# Side chains of a minibinder for a TerB family protein

The target is a TerB family tellurite resistance protein from a Euryarchaeota archaeon.

Target sequence: MGDSAPRTLEVFSDCVTVMLKDGLLTREERRLISALSRNLNLKDGEPLQVYEKVKIGKKMDGGELISREQQLKIYQSLFEIALVGSLSKDEWRILAFLRQEFGIGDLEHKKIEAELKNNIKERYEPKVVDTLIKTIEDSTNTITKLIKRLF

Starting binder sequence: SPEERMREIVGALRDVAAPLLKAFLGLPPSANPYAGDVAERFDRVFARYLQWLESEGYDEDDLEALVFAPQEKLQAIFDRFRAAQ

Predicted complex (target, then binder):
């Protein structure tokens, strides 16, 4: 109950911690962390402060409460950004972590899948759309497996 | 290695700057910055932007800070680059 409402700096700190378990941040991880910091509306300098603390094994507490609506939008936004990029193992891990942290159930995830498919169909050519849709449809199983391994 | 870290930072900077590069080139939001002739145009403009940042004194740590900067700060710095062209 005390940690039931996620806060911006804490979520960011936990995500950076997950990514740094595998060592040096890659280009794709840096891109995703940058996108997360913007979706969390972190202040200038805050992402670097958190990154430096996590590198020495510490955590950053606090930040603003994240509404349920924003939790879902953040998850969907990061999912789309990762999907269009390369969707590496570390990006899958972050999506799995966010789904668990925000308590995103199967119905909510299915709604997000549908919205992503619609966005992709509006933005890309049919042959690209087919590939991305297959990846989205496979995502439920991939993310569920990762959540089970993490927890 | 120092070279590997710099490559990862520079790559990430190109990624986060892509919307600004797209607007600079007059391309639609749907343009793919990683595909074919579009990617080549992006690379040329990004190389000029990176050279300008270096001429302004941005080192590796400054470039990493720029990767994590809020969108409005990234935009403001890019506007200075544009004005200098």
């Amino acid at each position: 109950m005390g940690d039931s409402a996620p806060r911006t700096l804490e979520v960011f700190s936990d995500c950076v911690t997950v990514m740094l378990k595998d060592g040096l941040l890659t280009r794709e991880e840096r891109r995703l962390i940058s996108a997360l910091s913007r979706n969390l509306n972190l202040k200038d300098g805050e992402p670097l402060q958190v990154y430096e603390k996590v590198k020495i094994g510490k955590k950053m507490d606090g930040g603003e409460l994240i509404s349920r609506e924003q939790q879902l939008k953040i998850y969907q936004s990061l999912f789309e950004i990762a999907l269009v990029g390369s969707l590496s193992k570390d990006e899958w891990r972050i999506l799995a972590f966010l789904r668990q942290e925000f308590g995103i159930g199967d119905l909510e995830h299915k709604k997000i899948e549908a919205e992503l498919k619609n966005n992709i169909k509006e933005r890309y050519e049919p042959k690209v759309v087919d590939t991305l849709i297959k990846t989205i449809e496979d995502s439920t199983n991939t993310i569920t497996k990762l959540i089970k391994r993490l927890f | 290695s120092p070279e590997e870290r710099m490559r990862e930072i520079v790559g990430a900077l190109r990624d986060v700057a892509a919307p600004l590069l797209k607007a600079f080139l007059g391309l639609p939001p749907s343009a793919n910055p990683y595909a074919g002739d579009v990617a080549e145009r992006f690379d040329r403009v990004f190389a000029r932007y990176l050279q300008w940042l270096e001429s302004e004194g941005y080192d590796e740590d400054d470039l990493e800070a720029l990767v994590f900067a809020p969108q409005e700060k990234l935009q403001a710095i890019f506007d200075r680059f544009r004005a200098a062209q």

None of these binders has been made or assayed, and all structures and binding effects are computed.

## The first and third helices

What happens when D15I places isoleucine in the binder's first helix? Predicted affinity is far lower than for the starting design. D15 forms a salt bridge with target R27 and lies against target R31, whereas the variant has no reliable bound model. Isoleucine cannot pair with arginine's positive charge, which probably explains the loss.

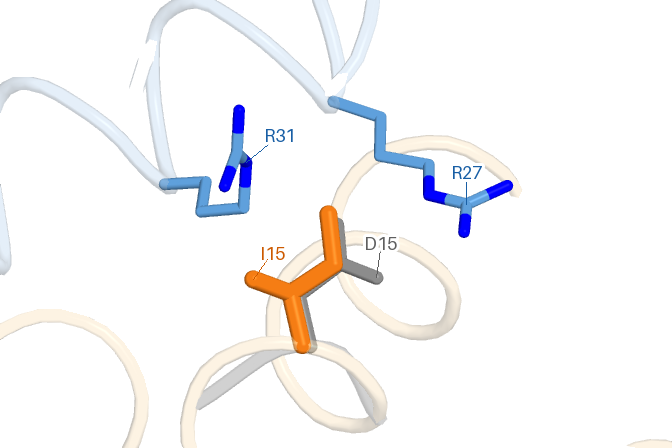
D15I overlaid on the earlier pose, with the old side chain in gray, the new one in orange and target R27 and R31 in blue. Here and below, any dashes link polar atoms that lie close in one sampled model; the text goes by what most predictions agree on, which may be fewer bonds.

How does E64Y, in the third helix, compare with the start? It underperforms badly in silico. Binder E64 makes a salt bridge to target R30, and with tyrosine the binder cannot be placed with confidence. The missing charge, the bulky ring or both could be responsible.

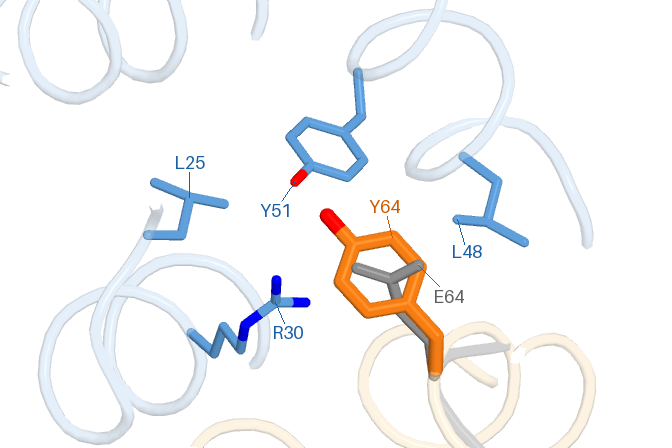
E64Y laid onto the earlier pose, beside target L25, R30, L48 and Y51.

What does F68I do further along that helix? Computed binding goes down sharply. The binder's phenylalanine rests against target R30, I33, S34, P47 and L48, but the isoleucine design finds no dependable pose. Both residues are hydrophobic, so this patch seems to need the reach or flat shape of the ring as well.

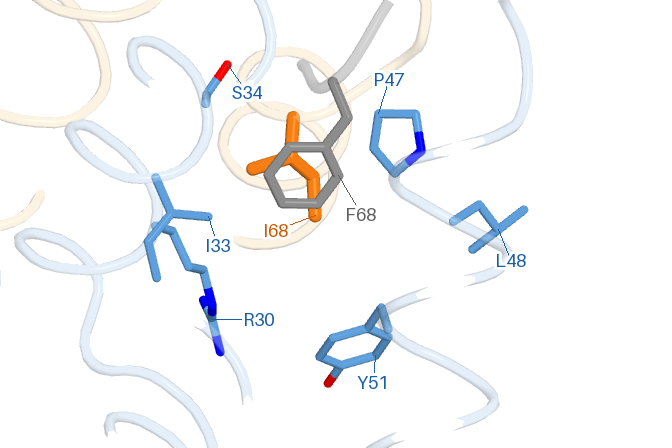
F68I among target R30, I33, S34, P47, L48 and Y51.

## The fourth helix

Does the binder substitution D79A change the prediction? Predicted affinity is essentially unchanged. Neither aspartate nor alanine keeps up any contact with the target here, so removing the charge plausibly matters little. The starting sequence remains the working design.

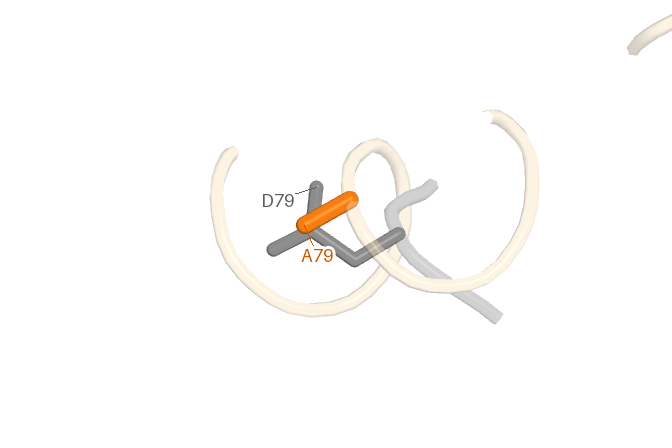
D79A, with no target residue near enough to be drawn.

## Side chains facing the target's helices

What follows when G11D adds an acidic side chain to the first helix? The design is predicted to bind more weakly. Binder G11 only grazes target R27, while aspartate lies against it and binder Y34 gains a hydrogen bond to the same arginine. These apparently helpful contacts do not explain the decline, and glycine stays.

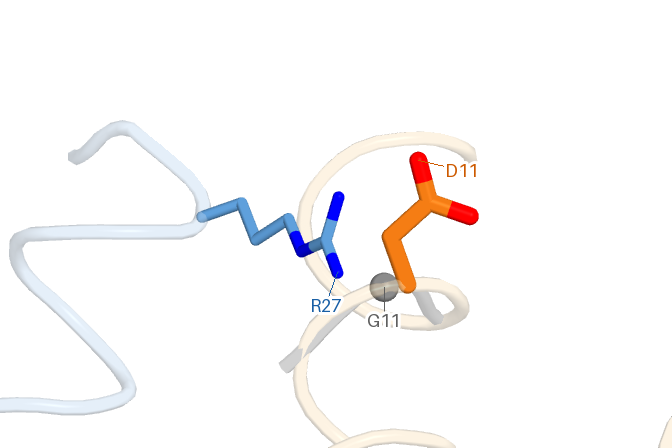
G11D next to target R27.

How does the binder fare with proline in its third helix, as F68P? It scores far below the working design. No trustworthy pose replaces the one in which F68 covers the target patch around I33, P47 and L48. Proline lacks phenylalanine's reach and has no backbone amide hydrogen, so it may both leave the patch bare and distort the helix.

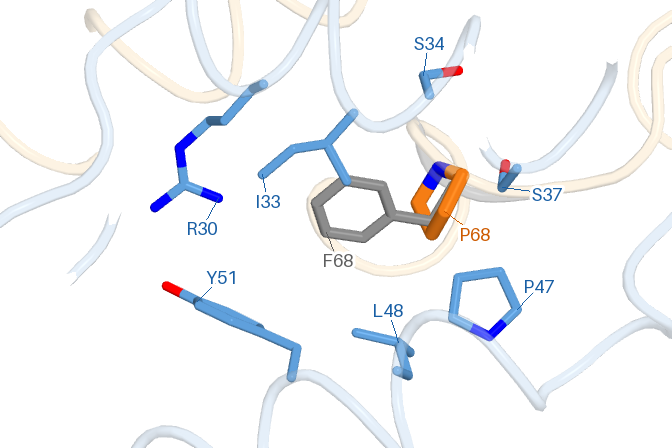
F68P overlaid on the earlier pose, with target residues including I33, S34, P47 and L48.

What comes of V16T, which exchanges a methyl group for a hydroxyl in the first helix? It outperforms the start in silico and becomes the working design. Valine and threonine alike only brush target S34 and R38. Elsewhere, binder G11 gains a backbone hydrogen bond to target R27 and binder E64 settles against target L48, while binder V67 loses its backbone hydrogen bond to target S34. A small polar residue may suit these polar neighbors and let the interface adjust, though its own contacts do not show why.

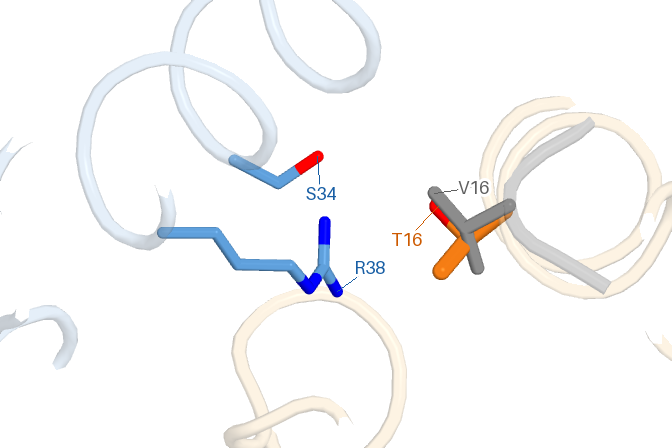
V16T near target S34 and R38.

With T16 in place, what is the effect of V67I in the third helix? Computed binding falls steeply. In the working design, the backbone of V67 hydrogen-bonds to target R38, while the variant's placement is uncertain. Isoleucine has the same backbone groups, so that bond alone is no explanation, although the extra carbon might crowd a close approach.

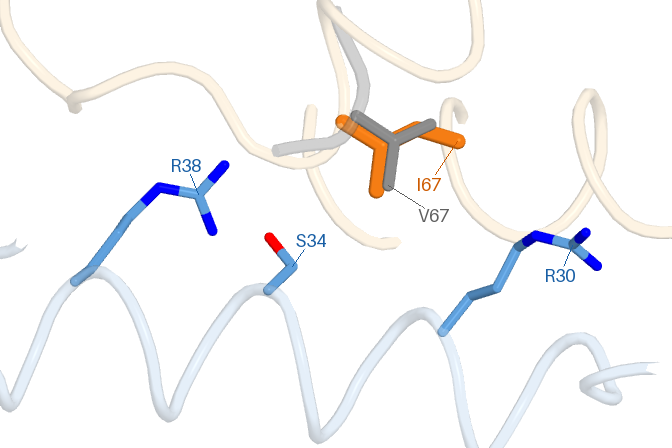
V67I with target R30, S34 and R38.

How does glutamate behave in the first helix, as G11E? The design is predicted to bind much more weakly. Binder G11 now hydrogen-bonds to target R27 through its backbone, and the glutamate design yields no convincing complex. Since aspartate also underperforms here in silico, room for the arginine may matter more than an opposite charge.

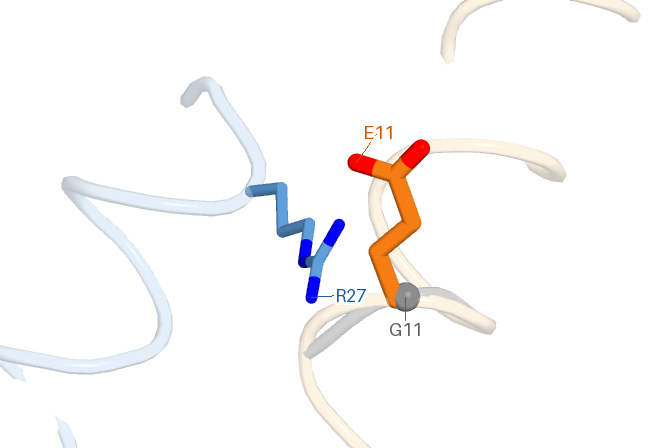
G11E laid onto the earlier pose, beside target R27.

What if F68E puts a charge at the end of the third helix? Predicted affinity is much lower. In the working design F68 touches target F12, I33, S34, P47 and L48, and with glutamate no reliable arrangement emerges. A carboxylate is costly to take out of water, and this largely nonpolar surface probably offers little in return.

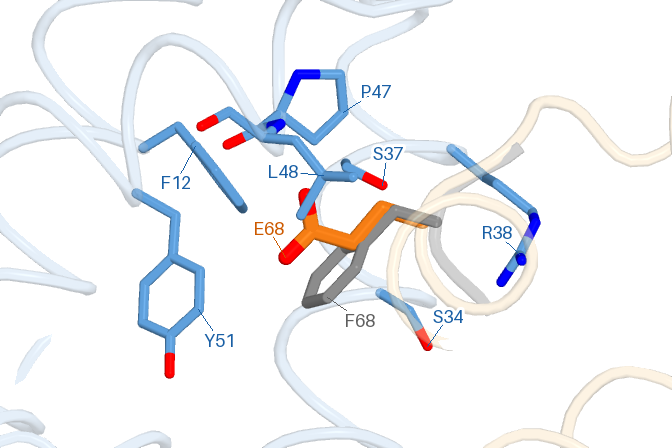
F68E overlaid on the earlier pose, with target residues including F12, S34, P47 and L48.

## The loop between the third and fourth helices

Where does the binder loop substitution P70R rank? It scores far below the working design. P70 sits against target D44, and although arginine could in principle pair with that aspartate, the variant has no well-defined pose. Proline may hold the loop in shape, and nearby target R38 and K43 could repel an added positive charge.

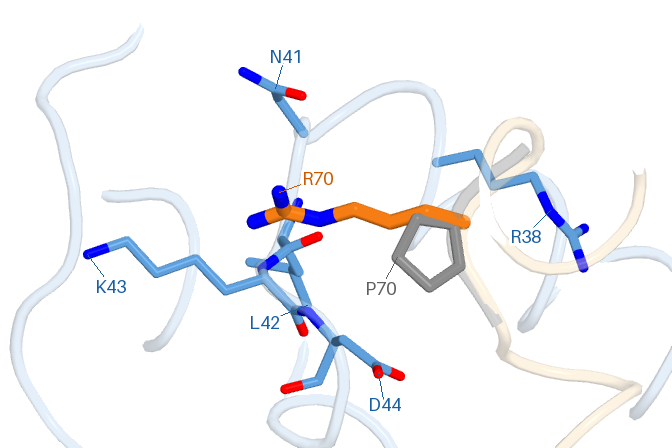
P70R laid onto the earlier pose, near target R38, N41, L42, K43 and D44.

And what about an uncharged aromatic residue there, P70Y? Computed binding again goes down a long way. Proline's contact with target D44 gives way to a complex too uncertain to interpret. Charge cannot account for both results, so lost loop rigidity or excess bulk is the likelier shared cause. The working design still carries only V16T.

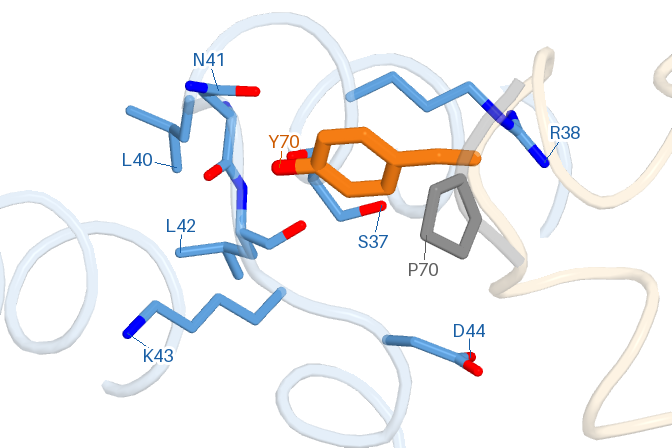
P70Y overlaid on the earlier pose, with target residues including R38, N41, K43 and D44.

## Around target R27, R30 and R31

What does R14Q do by removing a positive charge from the first helix? The design is predicted to bind more tightly, and R14Q joins V16T in the working design. Binder R14 lies close to the similarly charged target R27, whereas neutral glutamine makes only glancing contact with it. Relief of that repulsion is the likely benefit. Another unfavorable pairing merely moves, as binder D15 replaces binder E8 near target E28.

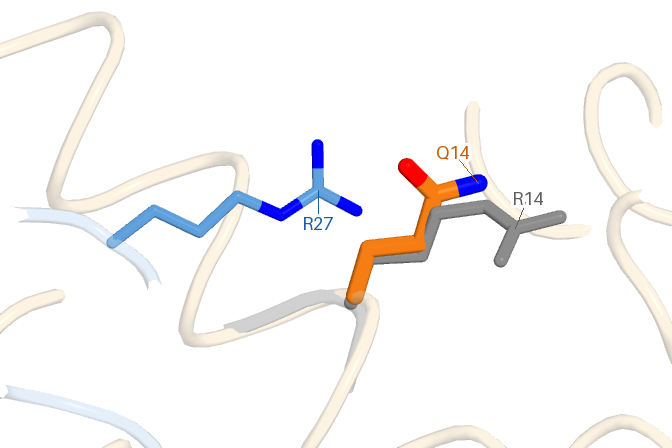
R14Q beside target R27.

How does A12D, an added acid on the same helix, affect the design? Predicted affinity is higher, so this substitution is carried forward too. Alanine rests against target R30, and aspartate keeps that contact while adding a salt bridge, which probably drives the gain. Binder F68 also picks up target Y51, and binder R5 is no longer close to the like charge of target R30. Against this, binder E8 loses its contact with target T26 and its hydrogen bond to the backbone of target R27.

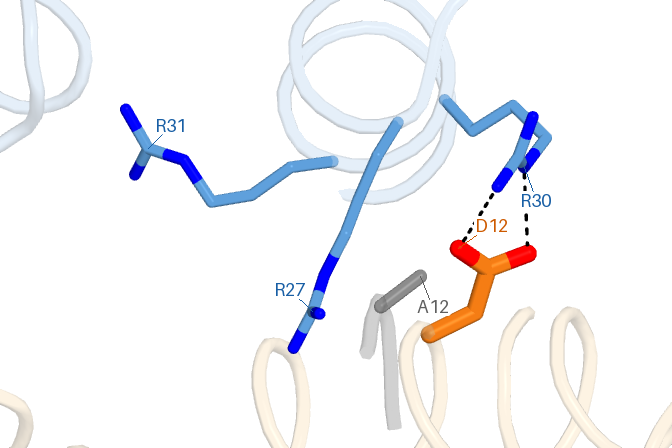
A12D with target R27, R30 and R31.

What results from D15E, which keeps the charge but lengthens the side chain? It underperforms the working design by a wide margin in silico. Glutamate still lies against target R31 but lacks aspartate's salt bridge to target R27. The backbone hydrogen bond from binder G11 to that arginine also disappears, as does the contact between binder F68 and target Y51. Together with D15I, this suggests that the position needs a negative charge at just the right distance from the helix.

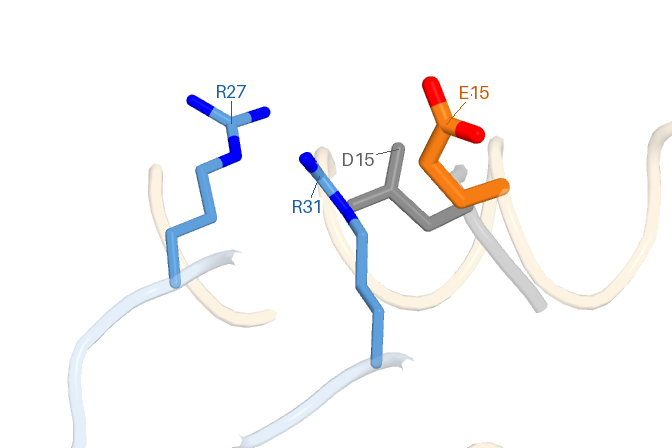
D15E with target R27 and R31.

## The patch around target P47 and L48

What happens when F68Y adds a hydroxyl to the binder's ring? Computed binding drops greatly. Phenylalanine nestles against target S34, P47, L48 and Y51, but in the variant the binder shifts to a different pose and tyrosine has no lasting target contact. The site may lack room or a hydrogen-bond partner for the hydroxyl.

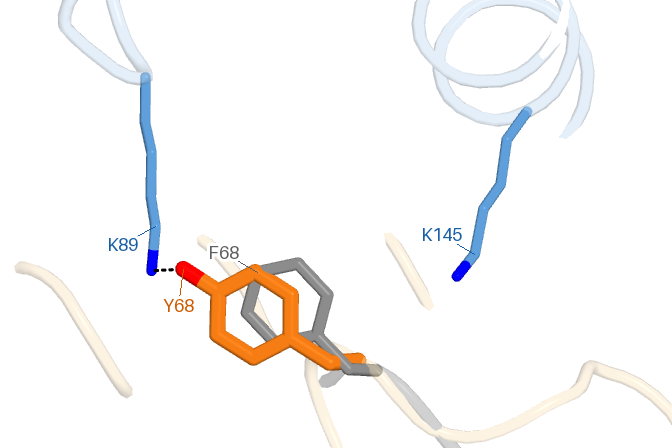
F68Y with the old binder laid onto the new pose, near target K89 and K145.

## What the target wants from a binder

The best design overall combines A12D, R14Q and V16T. It is predicted to bind far more tightly than the start, and its interface is modelled with confidence.

Final binder sequence: SPEERMREIVGDLQDTAAPLLKAFLGLPPSANPYAGDVAERFDRVFARYLQWLESEGYDEDDLEALVFAPQEKLQAIFDRFRAAQ

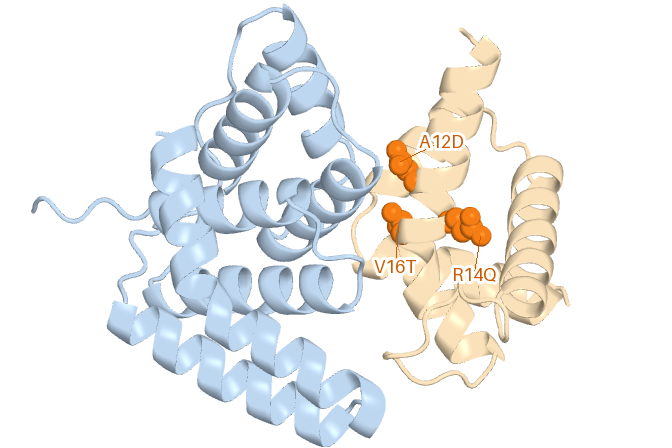
The whole final complex, with the target in pale blue, the binder in pale orange and the side chains from A12D, R14Q and V16T as orange spheres.

The predictions favor a first helix that meets the target's arginines with well-placed aspartates: binder D12 for target R30, and binder D15 for target R27. Around them, the binder does better with glycine than an acid at position 11, with glutamine than arginine at 14, and with threonine than valine at 16.

On the binder's third helix, they favor phenylalanine at 68 for the patch around target P47 and L48, far ahead of isoleucine, proline, glutamate or tyrosine. Glutamate is preferred to tyrosine at 64, where it pairs with target R30 at the start and lies against target L48 in the final model. Valine at 67 and proline at 70 suit the stretch where the backbones of binder V67 and A69 hydrogen-bond to target R38, and binder P70 and K73 meet target D44.

The predictions argue against a positive charge beside target R27, extra bulk at binder positions 11, 67 and 70, and assuming that a conservative substitution is safe: D15E, V67I and F68Y each lower predicted affinity sharply.